The target is a putative phosphoglycerate mutase.

Target sequence: MSRFPPLFILRHGETEWNAQGRLQGRFDSELTAQGLAQAKSQHRILAQQQLAGFAAISSPQGRAYATAKIALSGLVSPIKTDPALSEIGLGQWAGKNRVEMVRESGARDGFALYELAPEGEGFDALHARCQKFLKELRHPSVVVTHGITSRMLRLILTDQPIGALRSIDGGQGVVFHLSEGKQRRLTLGA

Starting minibinder sequence: LDLTGIGNPTEEEQERFRSMLDYLNGKPASNPDEFAELTAGYSEEEKDELKRVLQVLLEWKDI

Backbone model:
């Protein structure tokens, strides 16, 4: 038997700060027109799935909750929030320009930024809160969260070591299905 | 070369960034004369920095 119930995991749609290349962390910004379209694509994908008995749980951060309201409309309710699904803390780099932080820090990739951020949460702490969240799940669930948090959840669900975080895929406007230790990236049509 | 305003590159921008990264890595590129002009006078450190920036921009859907 699987250690965890089946999950659908969504990242929030594109925000104004995503489009501007700004790191968000604890700060929030509005979904763009593309972000709204991405949430509607996620709704269409979810409408093709068997969702009887699924709970809906969102990050409380506005960009994630706004996405959840669109993606889950008419499919799963109520939408509960859980702060364990918030994006990784970025400390002093919340709100900074992503390209500028790469240049200033010498970060080798985007993941290194989250390791280097002064007063950032760090991957170990994120892993711990994700593991606790998953251990406490009682029902199949649709989860709406963020880029790094989604990757960490999926890393745990697929039983991979924390060092594999960089190899976990992502994206906006898609849905990941996690069941029996395997992930699938769901698209429209099939 | 100022890439700070680019958050989520379009498909066209992604193709251009992949081609520029290929150029900087010594591989065939679609606009080699343009890329040579844009990076004229760059030190090796500045080219390495540009590679890191391009890589981060191409990862947008994963972050």
């Amino acid at each position: 038997m699987s250690r965890f119930p089946p999950l659908f995991i969504l990242r929030h749609g594109e925000t104004e700060w995503n489009a501007q290349g700004r790191l968000q962390g604890r700060f929030d910004s509005e979904l763009t027109a593309q972000g709204l379209a991405q949430a509607k694509s996620q709704h269409r994908i979810l409408a093709q799935q068997q969702l009887a008995g699924f709970a809906a749980i969102s990050s409380p951060q506005g960009r994630a909750y706004a996405t959840a309201k669109i993606a889950l409309s008419g499919l799963v309710s109520p939408i509960k929030t859980d702060p364990a699904l918030s994006e990784i803390g970025l400390g002093q780099w919340a709100g900074k320009n992503r390209v500028e932080m790469v240049r200033e820090s010498g970060a080798r990739d985007g993941f290194a930024l989250y390791e280097l951020a002064p007063e950032g949460e760090g991957f170990d702490a994120l892993h711990a809160r994700c593991q606790k969240f998953l251990k406490e799940l009682r029902h199949p669930s649709v989860v709406v969260t963020h880029g790094i948090t989604s990757r960490m959840l999926r890393l745990i669900l697929t039983d991979q070591p924390i060092g594999a975080l960089r190899s976990i895929d992502g994206g906006q406007g898609v849905v990941f299905h996690l069941s029996e230790g395997k992930q699938r990236r769901l698209t429209l049509g099939a | 070369l100022d890439l700070t305003g680019i958050g989520n590159p379009t498909e066209e921008e992604q193709e251009r960034f992949r081609s520029m990264l290929d150029y900087l890595n010594g591989k065939p590129a679609s606009n080699p004369d343009e890329f040579a002009e844009l990076t004229a006078g760059y030190s090796e450190e500045e080219k390495d920095e540009l590679k890191r920036v391009l890589q981060v921009l191409l990862e947008w859907k994963d972050i």

Nothing here was measured, and every structure and effect on binding is a computed prediction.

The first mutant combined Val56Ala, in the binder's third helix, with Ile63Trp at its C-terminus. Val56 had packed against target Arg98, Val102, Asp109 and Gly110, and Ile63 against target Gly110 and Tyr114. The pair was predicted to boost binding, and this became the parent sequence. Ala56 only grazed the target, while Trp63 added contacts with target Phe111, Ile148 and Arg151 and a backbone hydrogen bond to Gly171. The larger ring may have filled this mostly hydrophobic patch better, though neither mutation was tested alone.

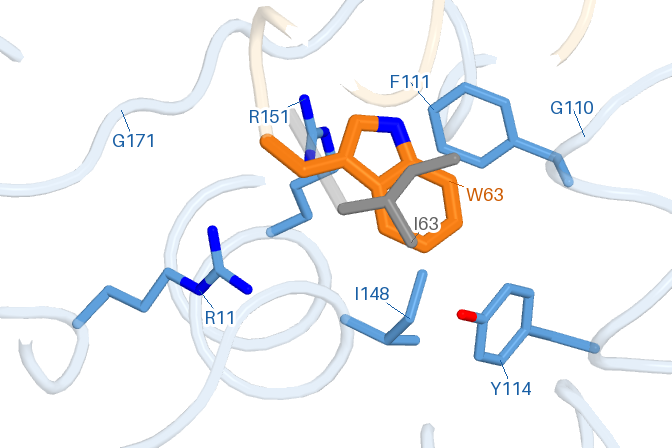
Ile63Trp, with the old side chain in gray, the new one in orange and target residues, including Phe111, Tyr114 and Ile148, in blue. Only one of the repeated predictions is pictured each time, with dashes for its possible hydrogen bonds; some don't hold up in repeat predictions, and the text doesn't count them.

Glu49Met, Arg52Glu and Asp62Lys all changed charges on the third helix. Glu49 had brushed target Arg103, Arg52 had rested on target Gly106 and Arg108, and Asp62 had made backbone hydrogen bonds to target Arg151, Gly170 and Gly171. The predicted effect was strongly negative, so the parent sequence stayed. No reliable binding arrangement emerged. Lys62 may have been repelled by Arg151, and Glu52 could not donate the arginine's hydrogen bond to the backbone of target Ala107.

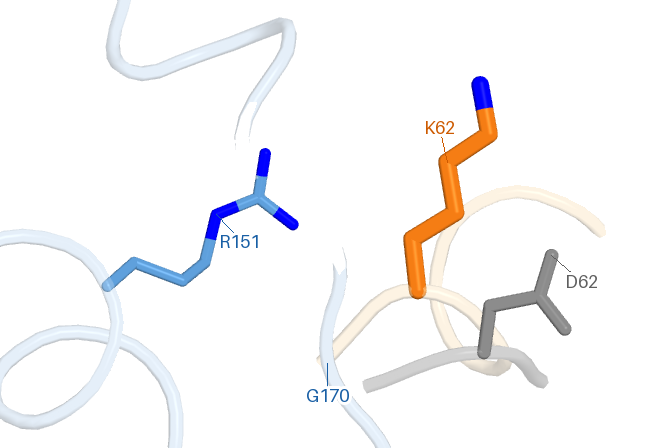
Asp62Lys beside target Arg151 and Gly170.

Next came Ala56Asp, Glu59Gly and Asp62Ser. Ala56 had sat close to target Val102, Asp109 and Gly110, Glu59 had hydrogen-bonded to the Gly110 backbone, and Asp62 had bonded to target Arg151. The mutant was expected to hurt binding badly and was dropped. Its placement on the target was uncertain. Asp56 probably brought unwelcome charge toward Asp109, and a glycine could have loosened the helix.

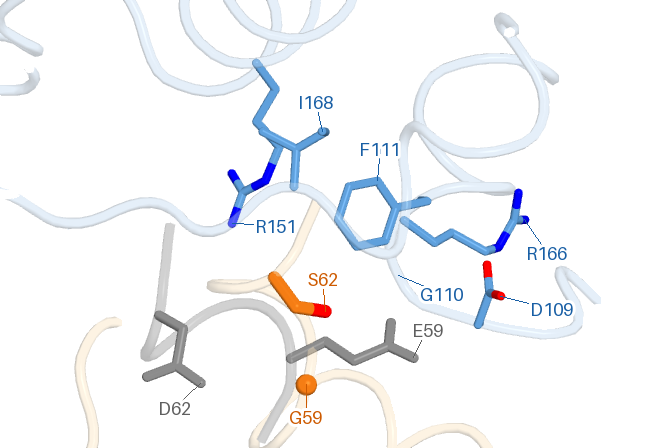
Asp62Ser and Glu59Gly, overlaid on the parent's pose, near target Asp109, Gly110 and Arg151.

Ile6Val, Glu44Asp, Leu50Ala and Trp63Ile were made together. Ile6, in the N-terminal loop, had skimmed target Gly21 and Arg98, Glu44 and Leu50 had no lasting target contact, and Trp63 had covered the patch around target Phe111. The set was predicted to diminish binding and was not kept. Ile63 touched target Phe111, Gly147 and Ile148 but lacked the tryptophan's backbone hydrogen bonds, and binder Thr4 lost packing on target Asn97 and Val99. The cost could not be pinned on position 63, since Leu50Ala might have weakened the binder's own fold.

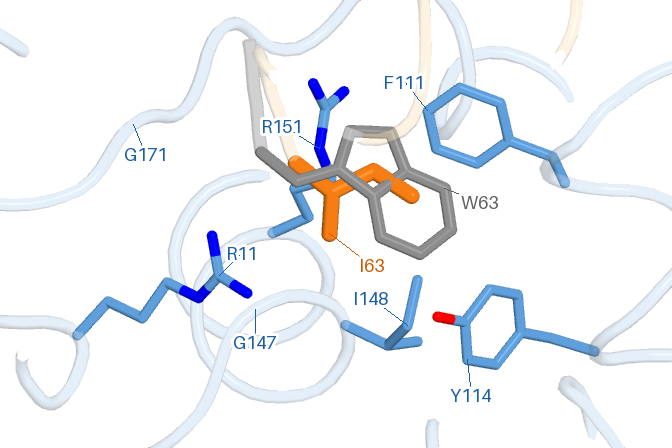
Trp63Ile among target Phe111, Tyr114, Gly147 and Ile148.

Ala56Glu and Glu59Asp altered the two residues facing target Asp109 and Gly110, where Ala56 had made light contact and Glu59 a hydrogen bond. This was predicted to be highly damaging, and the parent sequence was retained. The complex could not be modelled with confidence. Position 59 was already acidic, so the added bulk and charge at 56 seemed the likelier cause.

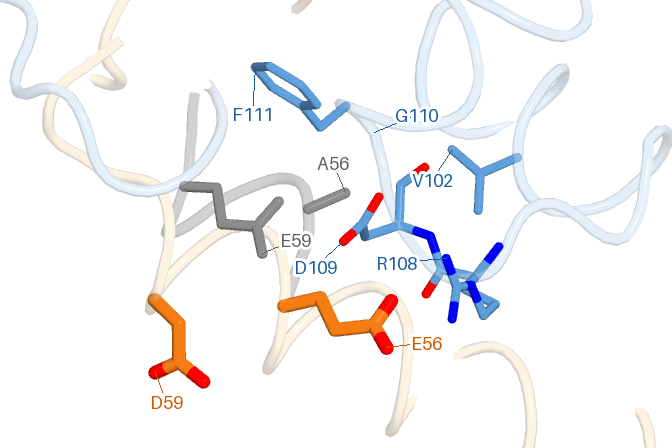
Ala56Glu and Glu59Asp near target Val102, Asp109 and Gly110.

Another mutant carried Leu1Trp, Thr4Gln, Ala56Phe and Trp60Gln. The backbones of Leu1 and Thr4 had bonded to target Arg103 and Asn97, respectively, and Ala56 had lain near target Val102. Trp60 had packed against target Arg98, Val102, Gly110, Leu113 and Tyr114 and hydrogen-bonded to the Gly110 backbone. Binding was predicted to diminish sharply, and the mutant was discarded. No dependable pose was found. Glutamine probably could not replace the broad ring at 60, and phenylalanine may have been too large at 56.

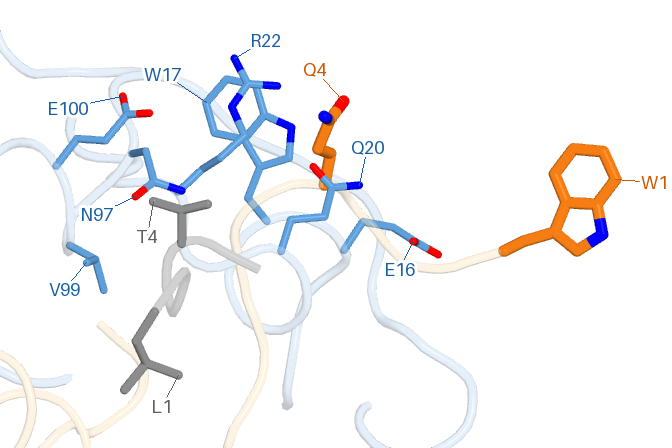
Thr4Gln and Leu1Trp, superimposed on the parent's pose, near target Trp17, Asn97, Val99 and Glu100.

Leu3Val, Asn8Glu, Leu57Tyr and Glu59Asp followed. Leu3 had grazed target Val99 and Arg103, Asn8 had hydrogen-bonded to target Glu14, Leu57 had packed on Val99, and Glu59 had bonded to target Gly110. Together they were expected to hurt considerably and were left behind. The binder found no convincing position. Glu8 would have put like charge beside target Glu14, and Tyr57 may have crowded Val99.

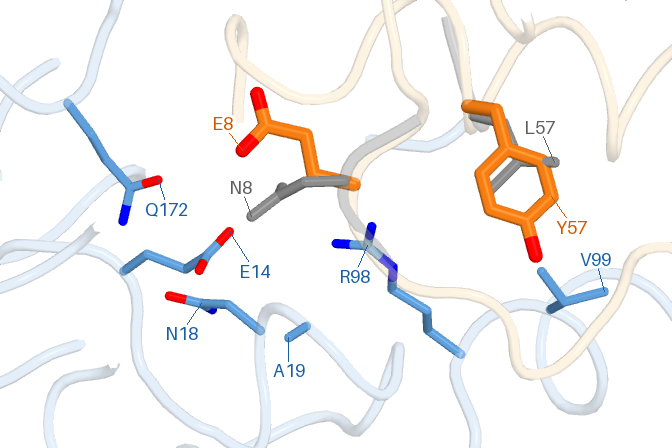
Asn8Glu and Leu57Tyr, laid over the parent's pose, with target Glu14, Arg98 and Val99.

Thr4Ile, Ile6Arg and Val53Phe changed the loop and the third helix at once. Thr4 had packed on target Asn97, Val99 and Glu100, Ile6 had lightly touched target Gly21 and Arg98, and Val53 had packed on target Val99, Val102 and Arg103. A large negative effect was predicted, leaving the parent sequence in place. The pose was again unresolved. Plausible causes were repulsion between Arg6 and target Arg98, or too little room for Phe53 against the target's helix.

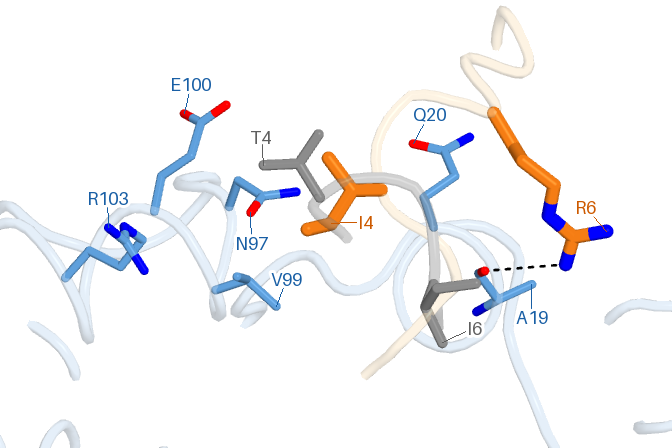
Thr4Ile and Ile6Arg near target Gln20, Asn97, Val99 and Glu100.

The next mutant joined Ile6Val, Asn8Asp, Glu59Thr and Trp60Met. Ile6 had made only glancing contacts, Asn8 had bonded to target Glu14, and both Glu59 and the extensively packed Trp60 had bonded to target Gly110. It was predicted to be very damaging and was rejected. Met60 touched only target Arg98, Thr59 packed on target Phe111, and both bonds to Gly110 vanished. Asp8 gained a backbone bond to target Asn18 but faced the like charge of Glu14. Lost packing, lost bonds and repulsion probably added up.

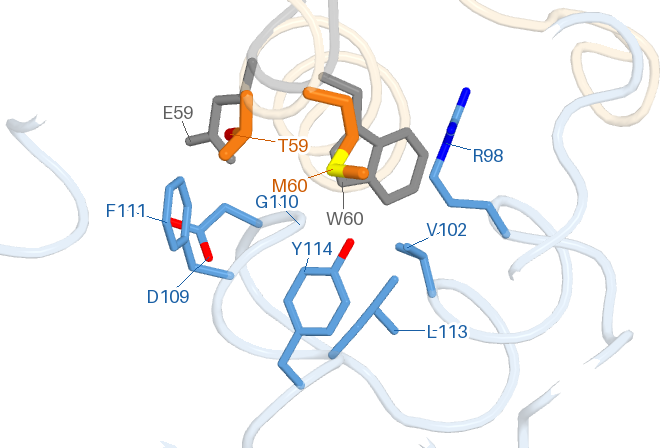
Trp60Met and Glu59Thr with target Arg98, Gly110, Phe111 and Tyr114.

Arg52Lys, Glu59Trp and Asp62Ala replaced residues that had hydrogen-bonded to target Ala107, Gly110 and Arg151, respectively. The combination was expected to hurt greatly and was not carried forward. Trp59 packed on target Gly110, Phe111, Tyr114 and Arg151, but Lys52 and Ala62 hardly reached the target. Binder Trp60 lost its bond to Gly110, and binder Trp63 lost contact with Gly110 and Tyr114. The new ring seemed to compete with its neighbors for the same surface.

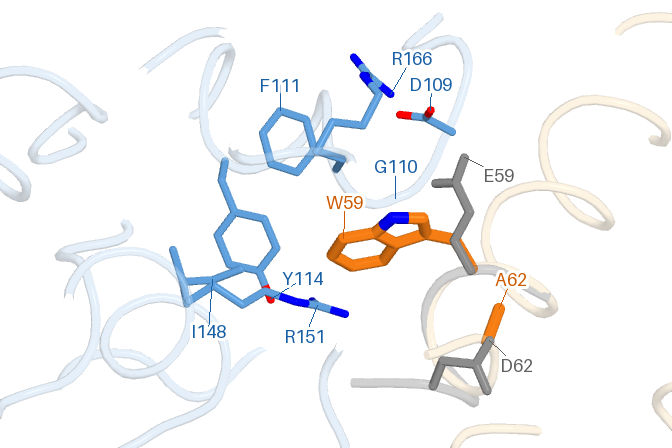
Glu59Trp and Asp62Ala beside target Phe111, Tyr114 and Arg151.

Gly5Lys, Gln14Ala and Asp62Asn were then combined. Gly5 had brushed target Ala19 and Gln20, Gln14 in the first helix had no stable target contact, and Asp62 had made backbone bonds to target Arg151, Gly170 and Gly171. These were predicted to be advantageous, giving a new parent sequence. Lys5 only grazed Ala19, Asn62 kept the bonds to Arg151 and Gly170, and binder Trp63 gained packing on target Arg11 while leaving Gly110. The contacts did not explain the gain, but they suggested that position 62 needed no negative charge.

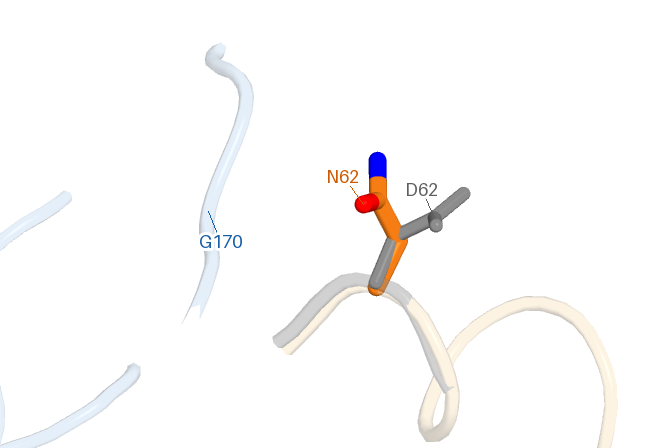
Asp62Asn next to target Gly170.

Thr4Asp and Arg52Leu came next. Thr4 had packed on target Val99 and Glu100, and Arg52 had lain against target Gly106 and Arg108 while bonding to Ala107. The predicted effect was negative, and the parent sequence stood. Asp4 kept the backbone bond to target Asn97 and formed a salt bridge with target Arg103, but sat near the like-charged Glu100. Leu52 packed on target Val102 and Arg108 without a hydrogen bond, and binder Asn62 lost its bond to target Arg151. The salt bridge apparently did not repay these costs.

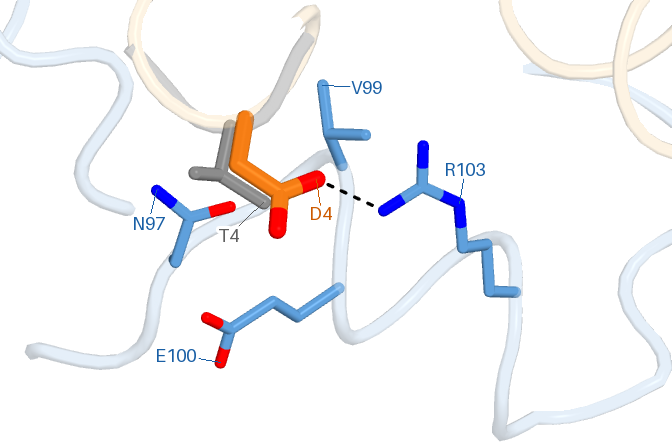
Thr4Asp with target Asn97, Val99, Glu100 and Arg103.

In the mutant with Ile6Val, Glu49Thr and Leu57Tyr, the old residues had skimmed target Gly21 and Arg98, packed on target Arg103, and packed on target Val99, respectively. It was predicted to diminish binding severely and was set aside. No trustworthy pose resulted. Tyr57 had now appeared in two such mutants, consistent with crowding at Val99, although Thr49 also removed an acid beside Arg103.

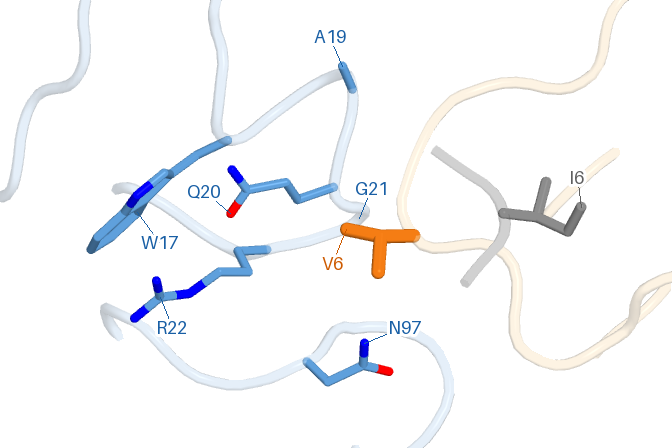
Ile6Val, placed on the parent's pose, near target Ala19, Gln20 and Gly21.

Ala29Val, Leu38Glu, Glu59Asp and Trp63Ile were tried as a set. Ala29, in a loop, and Leu38, in the second helix, had made no steady target contact. Glu59 had bonded to target Gly110, and Trp63 had packed on target Arg11, Phe111, Tyr114 and Ile148. The mutant was expected to help binding and became the parent sequence. Asp59 kept the bond and packed on Gly110 and Phe111. Ile63 touched target Phe111, Tyr114, Gly147 and Ile148 and made a backbone bond to Gly171, while binder Gln55 and Trp60 gained packing on target Asp109 and Val99, respectively. Both Glu59Asp and Trp63Ile had appeared in poorer mutants, so their effects probably depended on the accompanying mutations.

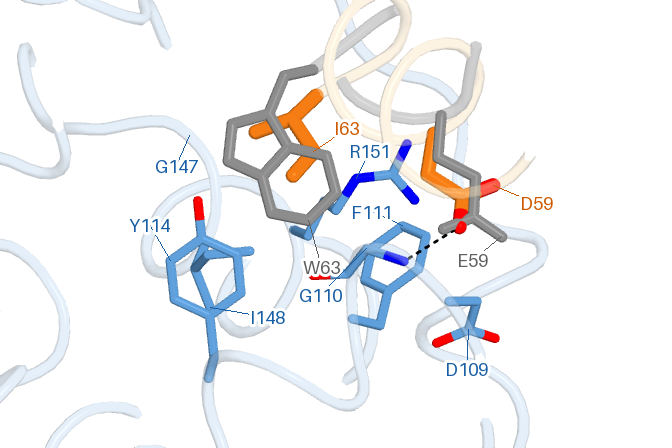
Trp63Ile and Glu59Asp with target Gly110, Phe111, Tyr114 and Ile148.

Ala56Gln and Trp60Tyr changed neighbors one helical turn apart. Ala56 had just reached target Val102, Asp109 and Gly110, and Trp60 had packed on target Arg98, Val99, Val102, Gly110 and Leu113. The pair was predicted to be strongly damaging and was not adopted. Gln56 packed more extensively than alanine, but Tyr60 touched only target Arg98 and Asn18, hydrogen-bonding to Asn18 in place of Gly110. Tyrosine seemed a poor substitute for the tryptophan ring, or Gln56 may have displaced it.

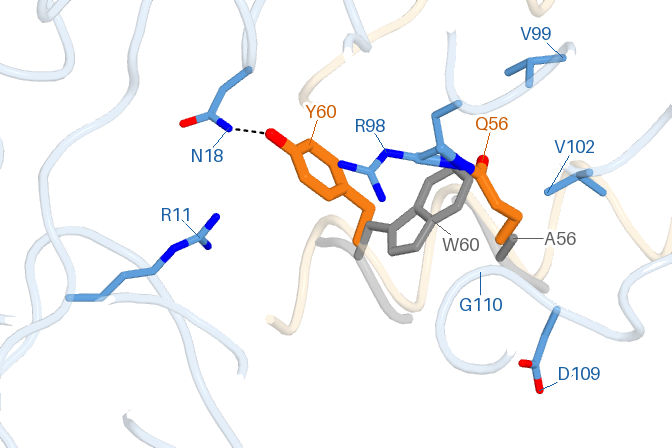
Trp60Tyr and Ala56Gln among target Asn18, Arg98, Val102 and Gly110.

Gln55Arg, Leu57Glu and Ile63Leu replaced residues that had packed on target Asp109, Val99 and the Phe111 patch, respectively. Binding was expected to be hurt substantially, so the parent sequence was kept. Arg55 still packed on Asp109, and Leu63 traded target Tyr114 for Arg151. Glu57 formed a salt bridge with target Arg98, but both it and binder Trp60 lost contact with Val99. Uncovering that hydrophobic residue probably cost more than the charge pair returned.

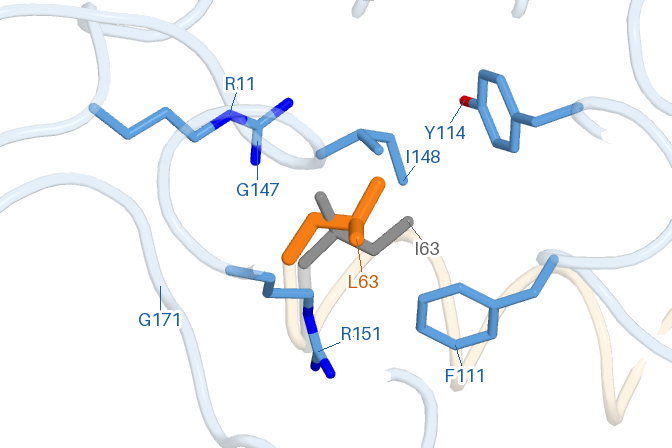
Ile63Leu beside target Phe111, Tyr114, Ile148 and Arg151.

The best design carried Gly5Lys, Gln14Ala, Ala29Val, Leu38Glu, Val56Ala, Glu59Asp and Asp62Asn, with isoleucine restored at 63. It had a confidently modelled interface and was predicted to bind far better than the starting minibinder.

Final sequence: LDLTKIGNPTEEEAERFRSMLDYLNGKPVSNPDEFAEETAGYSEEEKDELKRVLQALLDWKNI

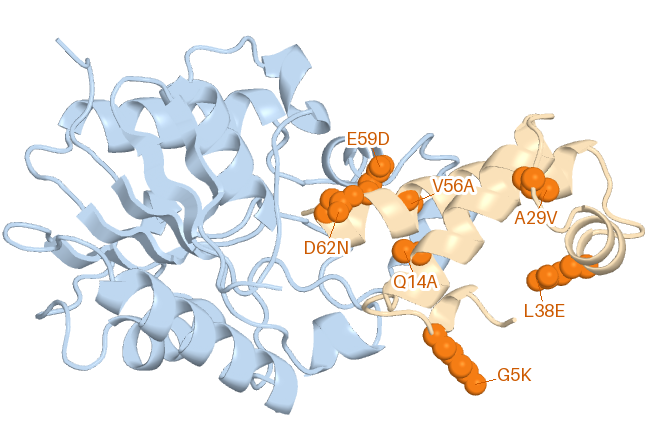
The final complex, with the target in pale blue, the binder in pale orange and side chains that differ from the start as orange spheres.

Although no mutation was tested alone, the predictions favored an interface built on the binder's third helix and C-terminus. Trp60 was central, packing from target Arg98 to Leu113 and bonding to Gly110. Around it, they favored a small Ala56, aliphatic Val53 and Leu57 on target Val99, and isoleucine or tryptophan at 63 against target Phe111, Tyr114 and Ile148. The preferred polar residues were Glu49 beside target Arg103, Arg52 along target Gly106 to Arg108, aspartate or glutamate at 59 bonding to Gly110, and asparagine or aspartate at 62 with its backbone bonded to target Arg151 and Gly170. In the N-terminal loop, neutral Thr4 and Asn8 suited target Asn97 and Glu14. The predictions argued against replacing Trp60, putting large or charged residues at 56, adding aromatic rings at 53, 57 or 59, placing acids at 4 or 8, and trading hydrophobic packing for a salt bridge.